Researcher: A phenylalanine among acidic neighbours marks this site on a four helix bundle protein from Bacteroidota.

The target is: MFGKESIIQVKSFEFSVRIIRMYQWLCKEHNIYSLADQILRSGISIGSNVEEATGGLTKREFTAKIGIAYKEARETRYWLRLLGATEYFDKETFDSMLFDCEELVKILGSIQKTSLGNLLKEKLELKAKNIDEA

The starting nanobody is: QWQLVESGGGLVQAGGSLRLSCTASGFTFSRNVMGWYRQTAGNEREWVAFIGLTGNTKYADSVKGRFTISRDNAKNTVYLQMNSLKPEDTAVYYCATHDYNRVLRRSDYAYWGQGTPVTVSS

In silico complex, binder last:
Amino acid sequence: MFGKESIIQVKSFEFSVRIIRMYQWLCKEHNIYSLADQILRSGISIGSNVEEATGGLTKREFTAKIGIAYKEARETRYWLRLLGATEYFDKETFDSMLFDCEELVKILGSIQKTSLGNLLKEKLELKAKNIDEA
Amino acid sequence: QWQLVESGGGLVQAGGSLRLSCTASGFTFSRNVMGWYRQTAGNEREWVAFIGLTGNTKYADSVKGRFTISRDNAKNTVYLQMNSLKPEDTAVYYCATHDYNRVLRRSDYAYWGQGTPVTVSS
């Protein structure tokens, strides 16, 4: 399934699977459906926006989807920290999930920074061309 | 076909050092979070350290400042440098990773090596 896909595609998909398992466990064992729904939405949205970014037709579309994925990863990190602080998970599960989420935050942050820089460079080059033609 | 082979364990005096190695095959090592766990008789395996694909590390409080995890993606190898060893560090040490079909608890479905025993004498 993951042979030619980028690292972020693979890792965000794997994380989504873990998020779904966590959702199932939270609903079954603890009856905290509202928080579980929030984590499910934000957690799986990371991978779905990464997938949309790889299908994007322009640098602008790619950058926008990566930005959304980055924001969703940061939101998911917040929810995981809340779960850890309220002891709904054992320490190993919490530490493992948070670690994976922070890896995604760092990867997506780096991709976003680079893609925003590329967009700015492209805009400046187009402005230079338009001035010369004027 | 995923295989993990630990080495470098042995007997060492308290205060001493050991470097554990774990060589991986059968998967794309550079794409995986790698970890070290340890186990004493009659107890569950205890997490020791993680190293991510971005180079981020995290340590259990009991080893922070004394142990260092590192990786060499060219050699498909993860290392655990253990300094200032204590008798409480006596355990069988396992390296671990997990496949693409992630489960909630990393330790429940991770691929494990056979382990390398470490004994720290007082």

Numbering each chain sequentially, how do they meet?

Modeller: That phenylalanine, target F99, lies against binder V33, F50 and K58. CDR2 also hydrogen-bonds to target E103, while L104 in CDR3 rests on target M22, W25 and T93. All structures and outcomes here are predictions, unsupported by any measured affinity.

Researcher: What happens with K58Y in CDR2 and R102Y in CDR3?

Modeller: The mutant scores below the start, which remains the working design. Binder K58 forms a salt bridge with target D95 that tyrosine cannot make, while R102 only grazes target R21. The mutant has no reliable pose, and this pair alone cannot show which mutation is responsible.

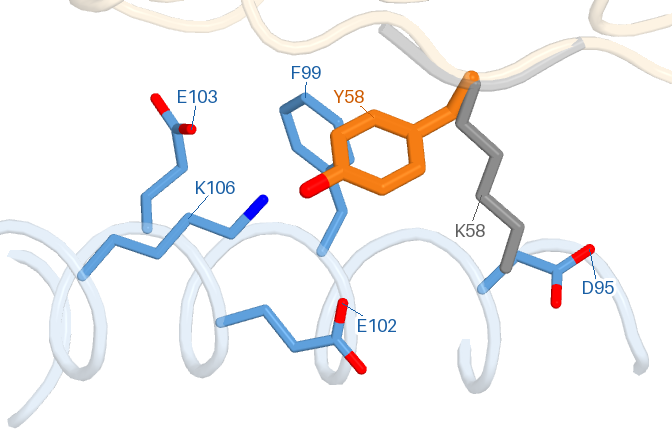
K58Y overlaid on the earlier pose near target D95 and F99, with the old side chain gray, the new orange and target residues blue. These views use one predicted model apiece and draw its polar contacts as dashes; the text goes by what most predictions agree on, which may be fewer bonds.

Researcher: And N56D in CDR2?

Modeller: It is predicted to be harmful. Binder N56 hydrogen-bonds to target E103 and K106. The aspartate's placement is uncertain, but it lacks the amide's hydrogen-bond donor and would probably repel E103.

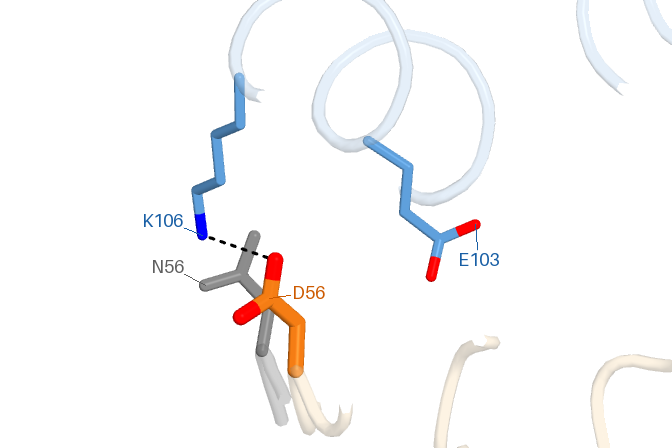
N56D beside target E103 and K106.

Researcher: How about I51R in CDR2 with Y100K in CDR3?

Modeller: That is a predicted loss. Binder I51 hardly reaches target F99, and Y100 lies against target E14. Losing the ring's packing or putting a charge at a hydrophobic position could matter, but no dependable pose emerges to settle it.

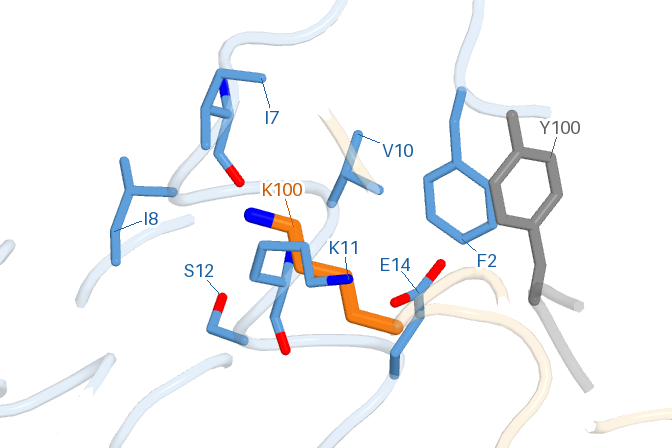
Y100K overlaid on the earlier pose near target K11 and E14.

Researcher: What does R102Y do alone?

Modeller: It scores above the start and becomes the working design. Where arginine only brushes target R21, the tyrosine residue makes a backbone hydrogen bond to it. Binder R106 gains packing against target S96, while K58 loses its salt bridge to target D95. The loop may simply sit better. This also points to K58Y as the trouble in the earlier pair.

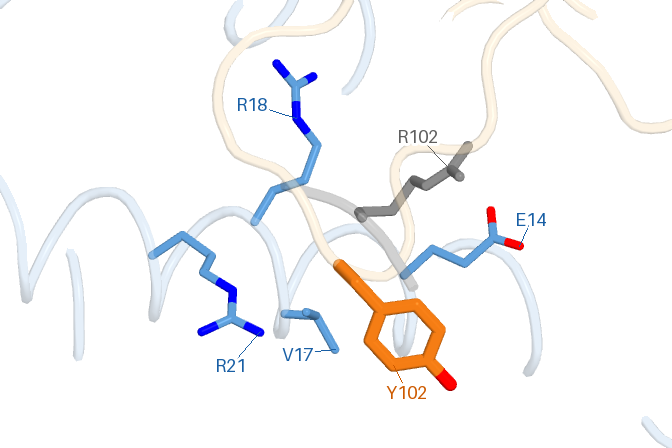
R102Y with target E14, V17, R18 and R21.

Researcher: What about G52Q in CDR2 and S107M in CDR3?

Modeller: The mutant is far less likely to bind, by the model. Binder G52 skims target F99 and E103, and S107 skims target E92. Neither replacement can be placed with confidence. There may be no room for a side chain at position 52, though the methionine could contribute.

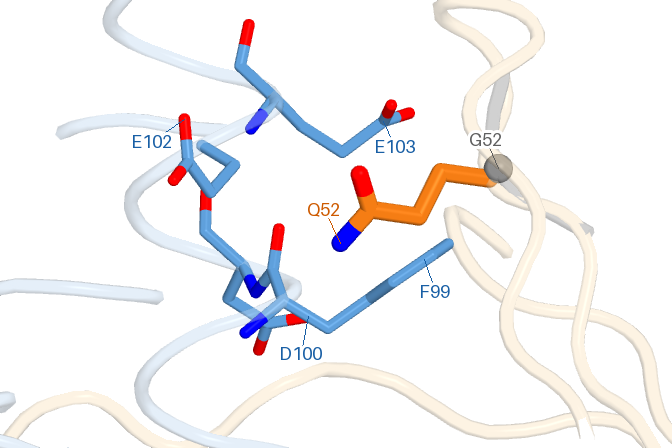
G52Q overlaid on the earlier pose near target F99 and E103.

Researcher: And D99R, V103G and L104I, all in CDR3?

Modeller: Together they are a predicted gain, and all enter the working design. Binder D99 has no stable contact, whereas R99 just reaches target E14. G103 makes a backbone hydrogen bond to target R18, which V103 only grazes in the preceding design. I104 keeps the leucine's contacts except for target T93.

Nearby, binder N101 gains a hydrogen bond to target D100, and Y102 settles against target F13 and E14 as binder Y100 leaves E14. Glycine's flexibility may let the loop rearrange, but no single mutation can take the credit.

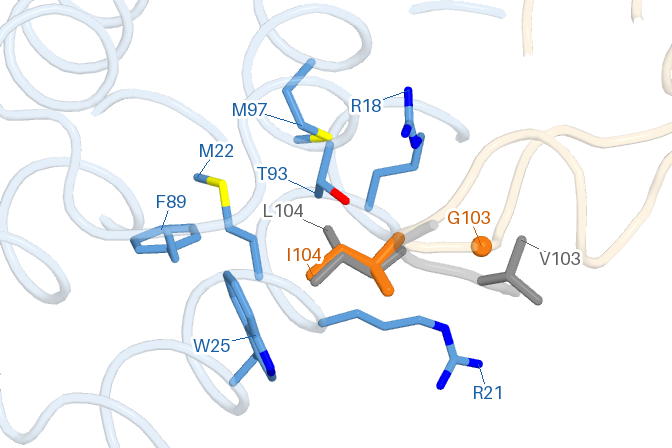
L104I and V103G with target R18, R21, M22, W25 and T93.

Researcher: What of R31L, G52E and R105Q, one in each CDR?

Modeller: They score far below the working design. Binder R31 lies against target I7 and makes a backbone hydrogen bond to target K11, while G52 and R105 touch the target only lightly. No trustworthy pose results. Glutamate at position 52 could crowd target F99 and repel E103, although its effect is not isolated.

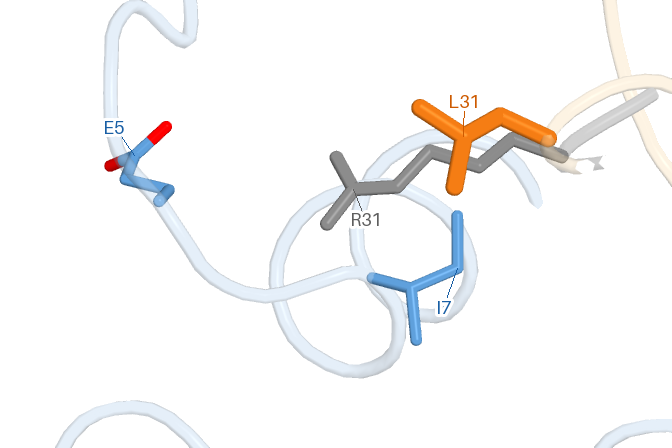
R31L overlaid on the earlier pose near target E5 and I7.

Researcher: How do I104L and Y109E in CDR3 fare?

Modeller: They are predicted to be helpful, and both join the working design. Leucine regains target T93 while keeping R18, R21, M22 and W25, so its shape may suit this patch better. Binder Y109 brushes target R21, whereas E109 has no lasting contact, leaving its role unexplained. Binder N101 also gains packing and a backbone hydrogen bond with target E14.

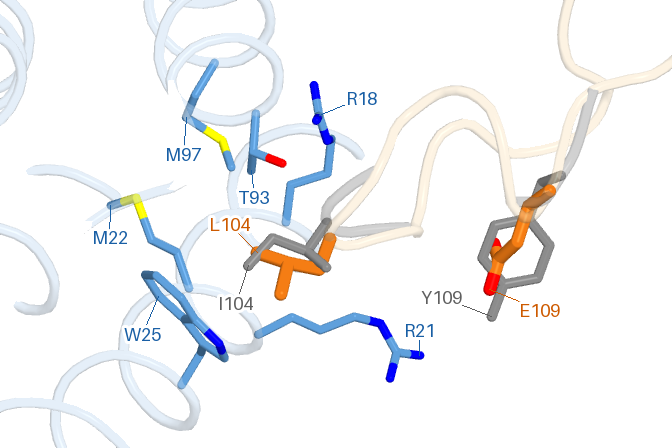
I104L and Y109E with target R21, M22, W25 and T93.

Researcher: And L53D in CDR2 with G103F in CDR3?

Modeller: That is a large predicted loss. Binder L53 rests on target I7 and K11, with a backbone hydrogen bond to target E103, so aspartate would trade hydrophobic packing for a charge near another acid. Phenylalanine might disturb the backbone bond between binder G103 and target R18. Both are inferences, since the mutant's pose is unresolved.

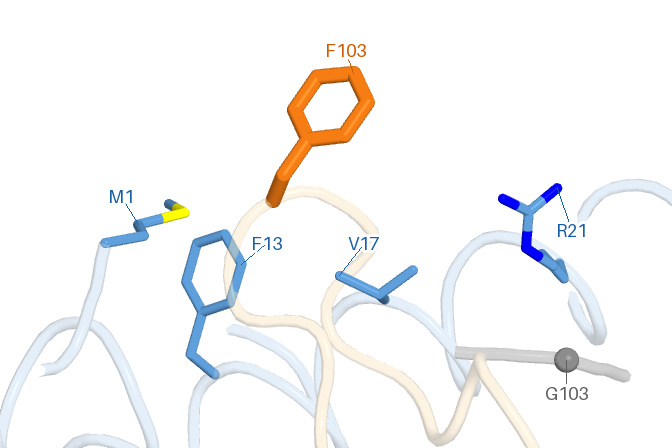
G103F overlaid on the earlier pose near target F13, V17 and R21.

Researcher: What about G103W and L104Q in CDR3?

Modeller: By the model, binding becomes much less likely. Binder G103 and L104 both make backbone hydrogen bonds to target R18, and their replacements find no convincing position. Tryptophan may be too bulky here, and polar glutamine is probably a poor partner for target M22 and W25.

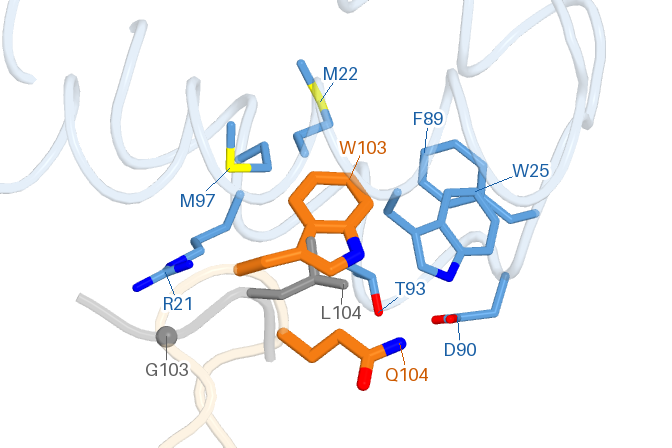
G103W and L104Q with target R21, M22, W25 and T93.

Researcher: How does N56S in CDR2 do with N101V in CDR3?

Modeller: The pair is predicted to be very harmful. Serine keeps the hydrogen bond to target E103 but loses the asparagine's contacts with target K106 and F99, plausibly because it is shorter. Valine leans on target R18, giving up binder N101's hydrogen bonds to target E14 and D100. Binder Y102 also loses target F13 and E14, and G103 loses its bond to target R18, suggesting a wider shift in CDR3.

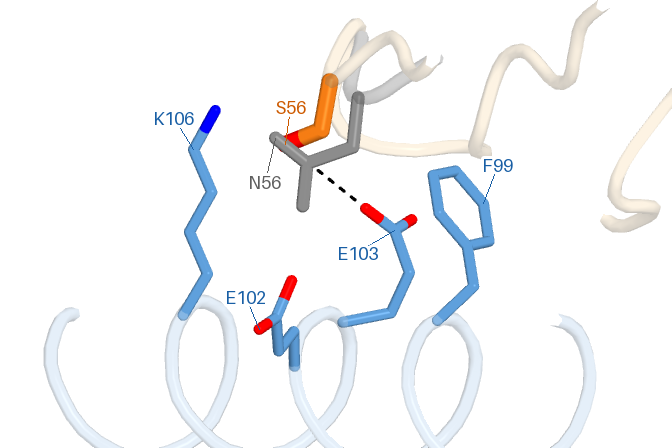
N56S with target F99, E103 and K106.

Researcher: And F50S, T57R and K58R in CDR2?

Modeller: This mutant falls far below the working design. Binder F50 covers target S96 and F99, K58 lies along target D95 and F99, and T57 is peripheral. The new contacts cannot be read reliably. Removing the aromatic ring beside target F99 is a plausible cause, but either arginine could add to it.

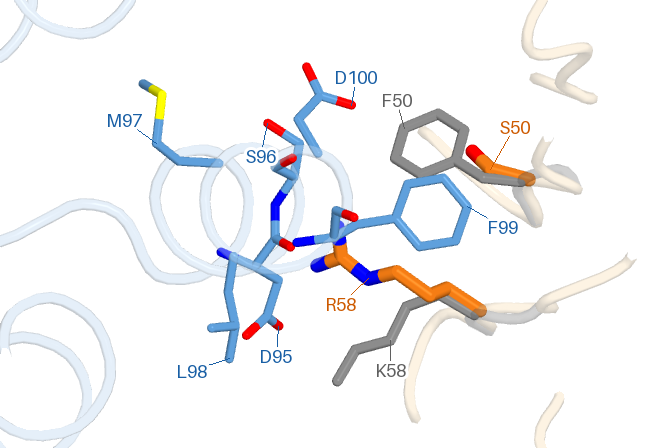
K58R and F50S overlaid on the earlier pose near target D95, S96 and F99.

Researcher: What does K58L do by itself?

Modeller: It brings a large predicted loss, with no settled pose. Binder K58 no longer forms its salt bridge here, but still touches target D95 and F99. Its flexible chain and charged tip may suit that boundary between acid and ring better than branched leucine does. Tyrosine and arginine also appear in losing mutants, so lysine's shape may matter alongside its charge.

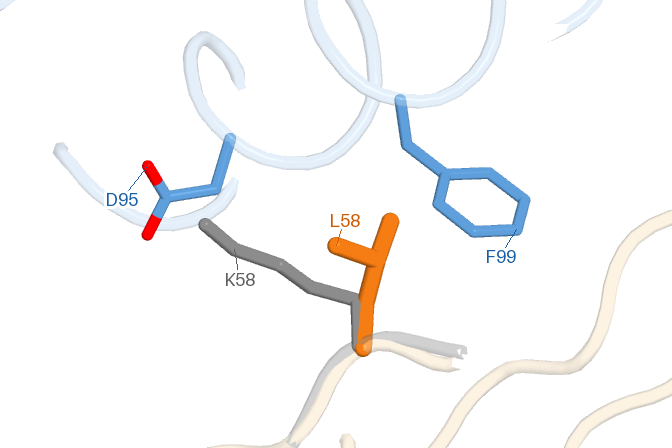
K58L overlaid on the earlier pose near target D95 and F99.

Researcher: What about R31S, N56D and L104R, across the CDRs?

Modeller: They are predicted to be strongly harmful. The original residues contact target I7, E103 and W25, respectively, and the mutant cannot be confidently positioned. N56D is already unfavorable alone in the starting design. Serine offers less packing surface, and arginine would bring positive charge near target R18 and R21.

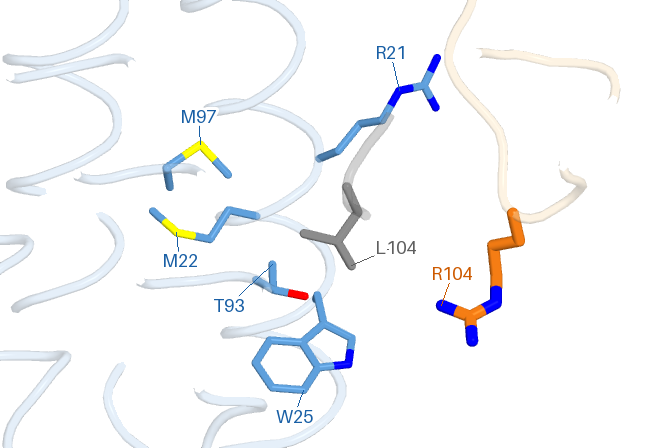
L104R overlaid on the earlier pose near target R21, M22 and W25.

Researcher: And N101E in CDR3?

Modeller: The model makes it much less likely to bind. Binder N101 hydrogen-bonds with target E14 and D100, both acidic. The new pose is uncertain, but a longer, negatively charged side chain would probably be repelled where the neutral amide fits.

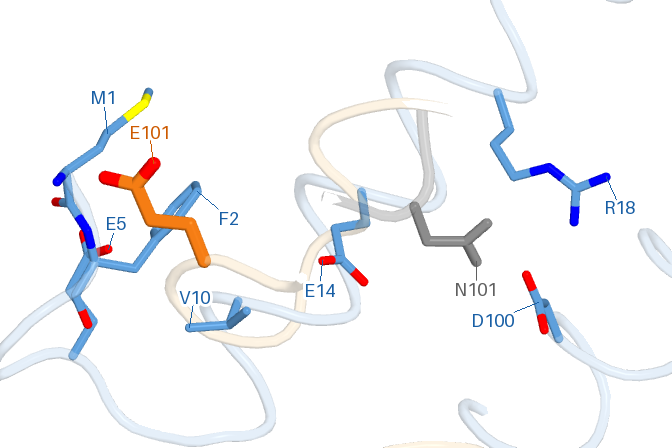
N101E overlaid on the earlier pose near target E14, R18 and D100.

Researcher: Which design is best overall?

Modeller: The one carrying D99R, R102Y, V103G and Y109E, with leucine back at 104. It scores far above the start, and its predicted interface is moderately confident.

Its sequence is: QWQLVESGGGLVQAGGSLRLSCTASGFTFSRNVMGWYRQTAGNEREWVAFIGLTGNTKYADSVKGRFTISRDNAKNTVYLQMNSLKPEDTAVYYCATHRYNYGLRRSDEAYWGQGTPVTVSS

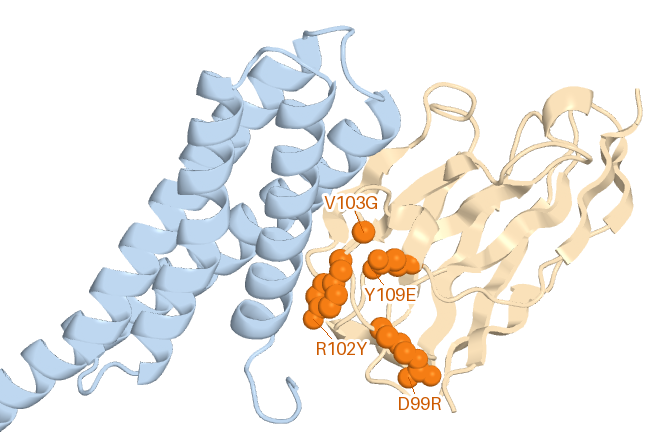
The final complex, target pale blue and binder pale orange, with side chains that differ from the start as orange spheres.

Researcher: What does this target want from a binder?

Modeller: The predictions favor hydrophobic packing from binder V33 and F50 on target F99, L53 on target I7 and K11, and L104 on target M22 and W25. They favor tyrosine at binder 102, against target F13, E14 and V17, and lysine at binder 58. Neutral hydrogen-bonding residues suit the acidic patches: binder T54 and N56 at target E103, and N101 at target E14 and D100. In the final model, binder R105 and R106 add salt bridges to target D90 and D100, respectively.

The clearest things to avoid are acids at binder 56 and 101 and leucine at 58. Judging only from combined mutations, the predictions also disfavor bulk in place of binder G52 or G103, and polar or charged replacements for F50, L53 or L104.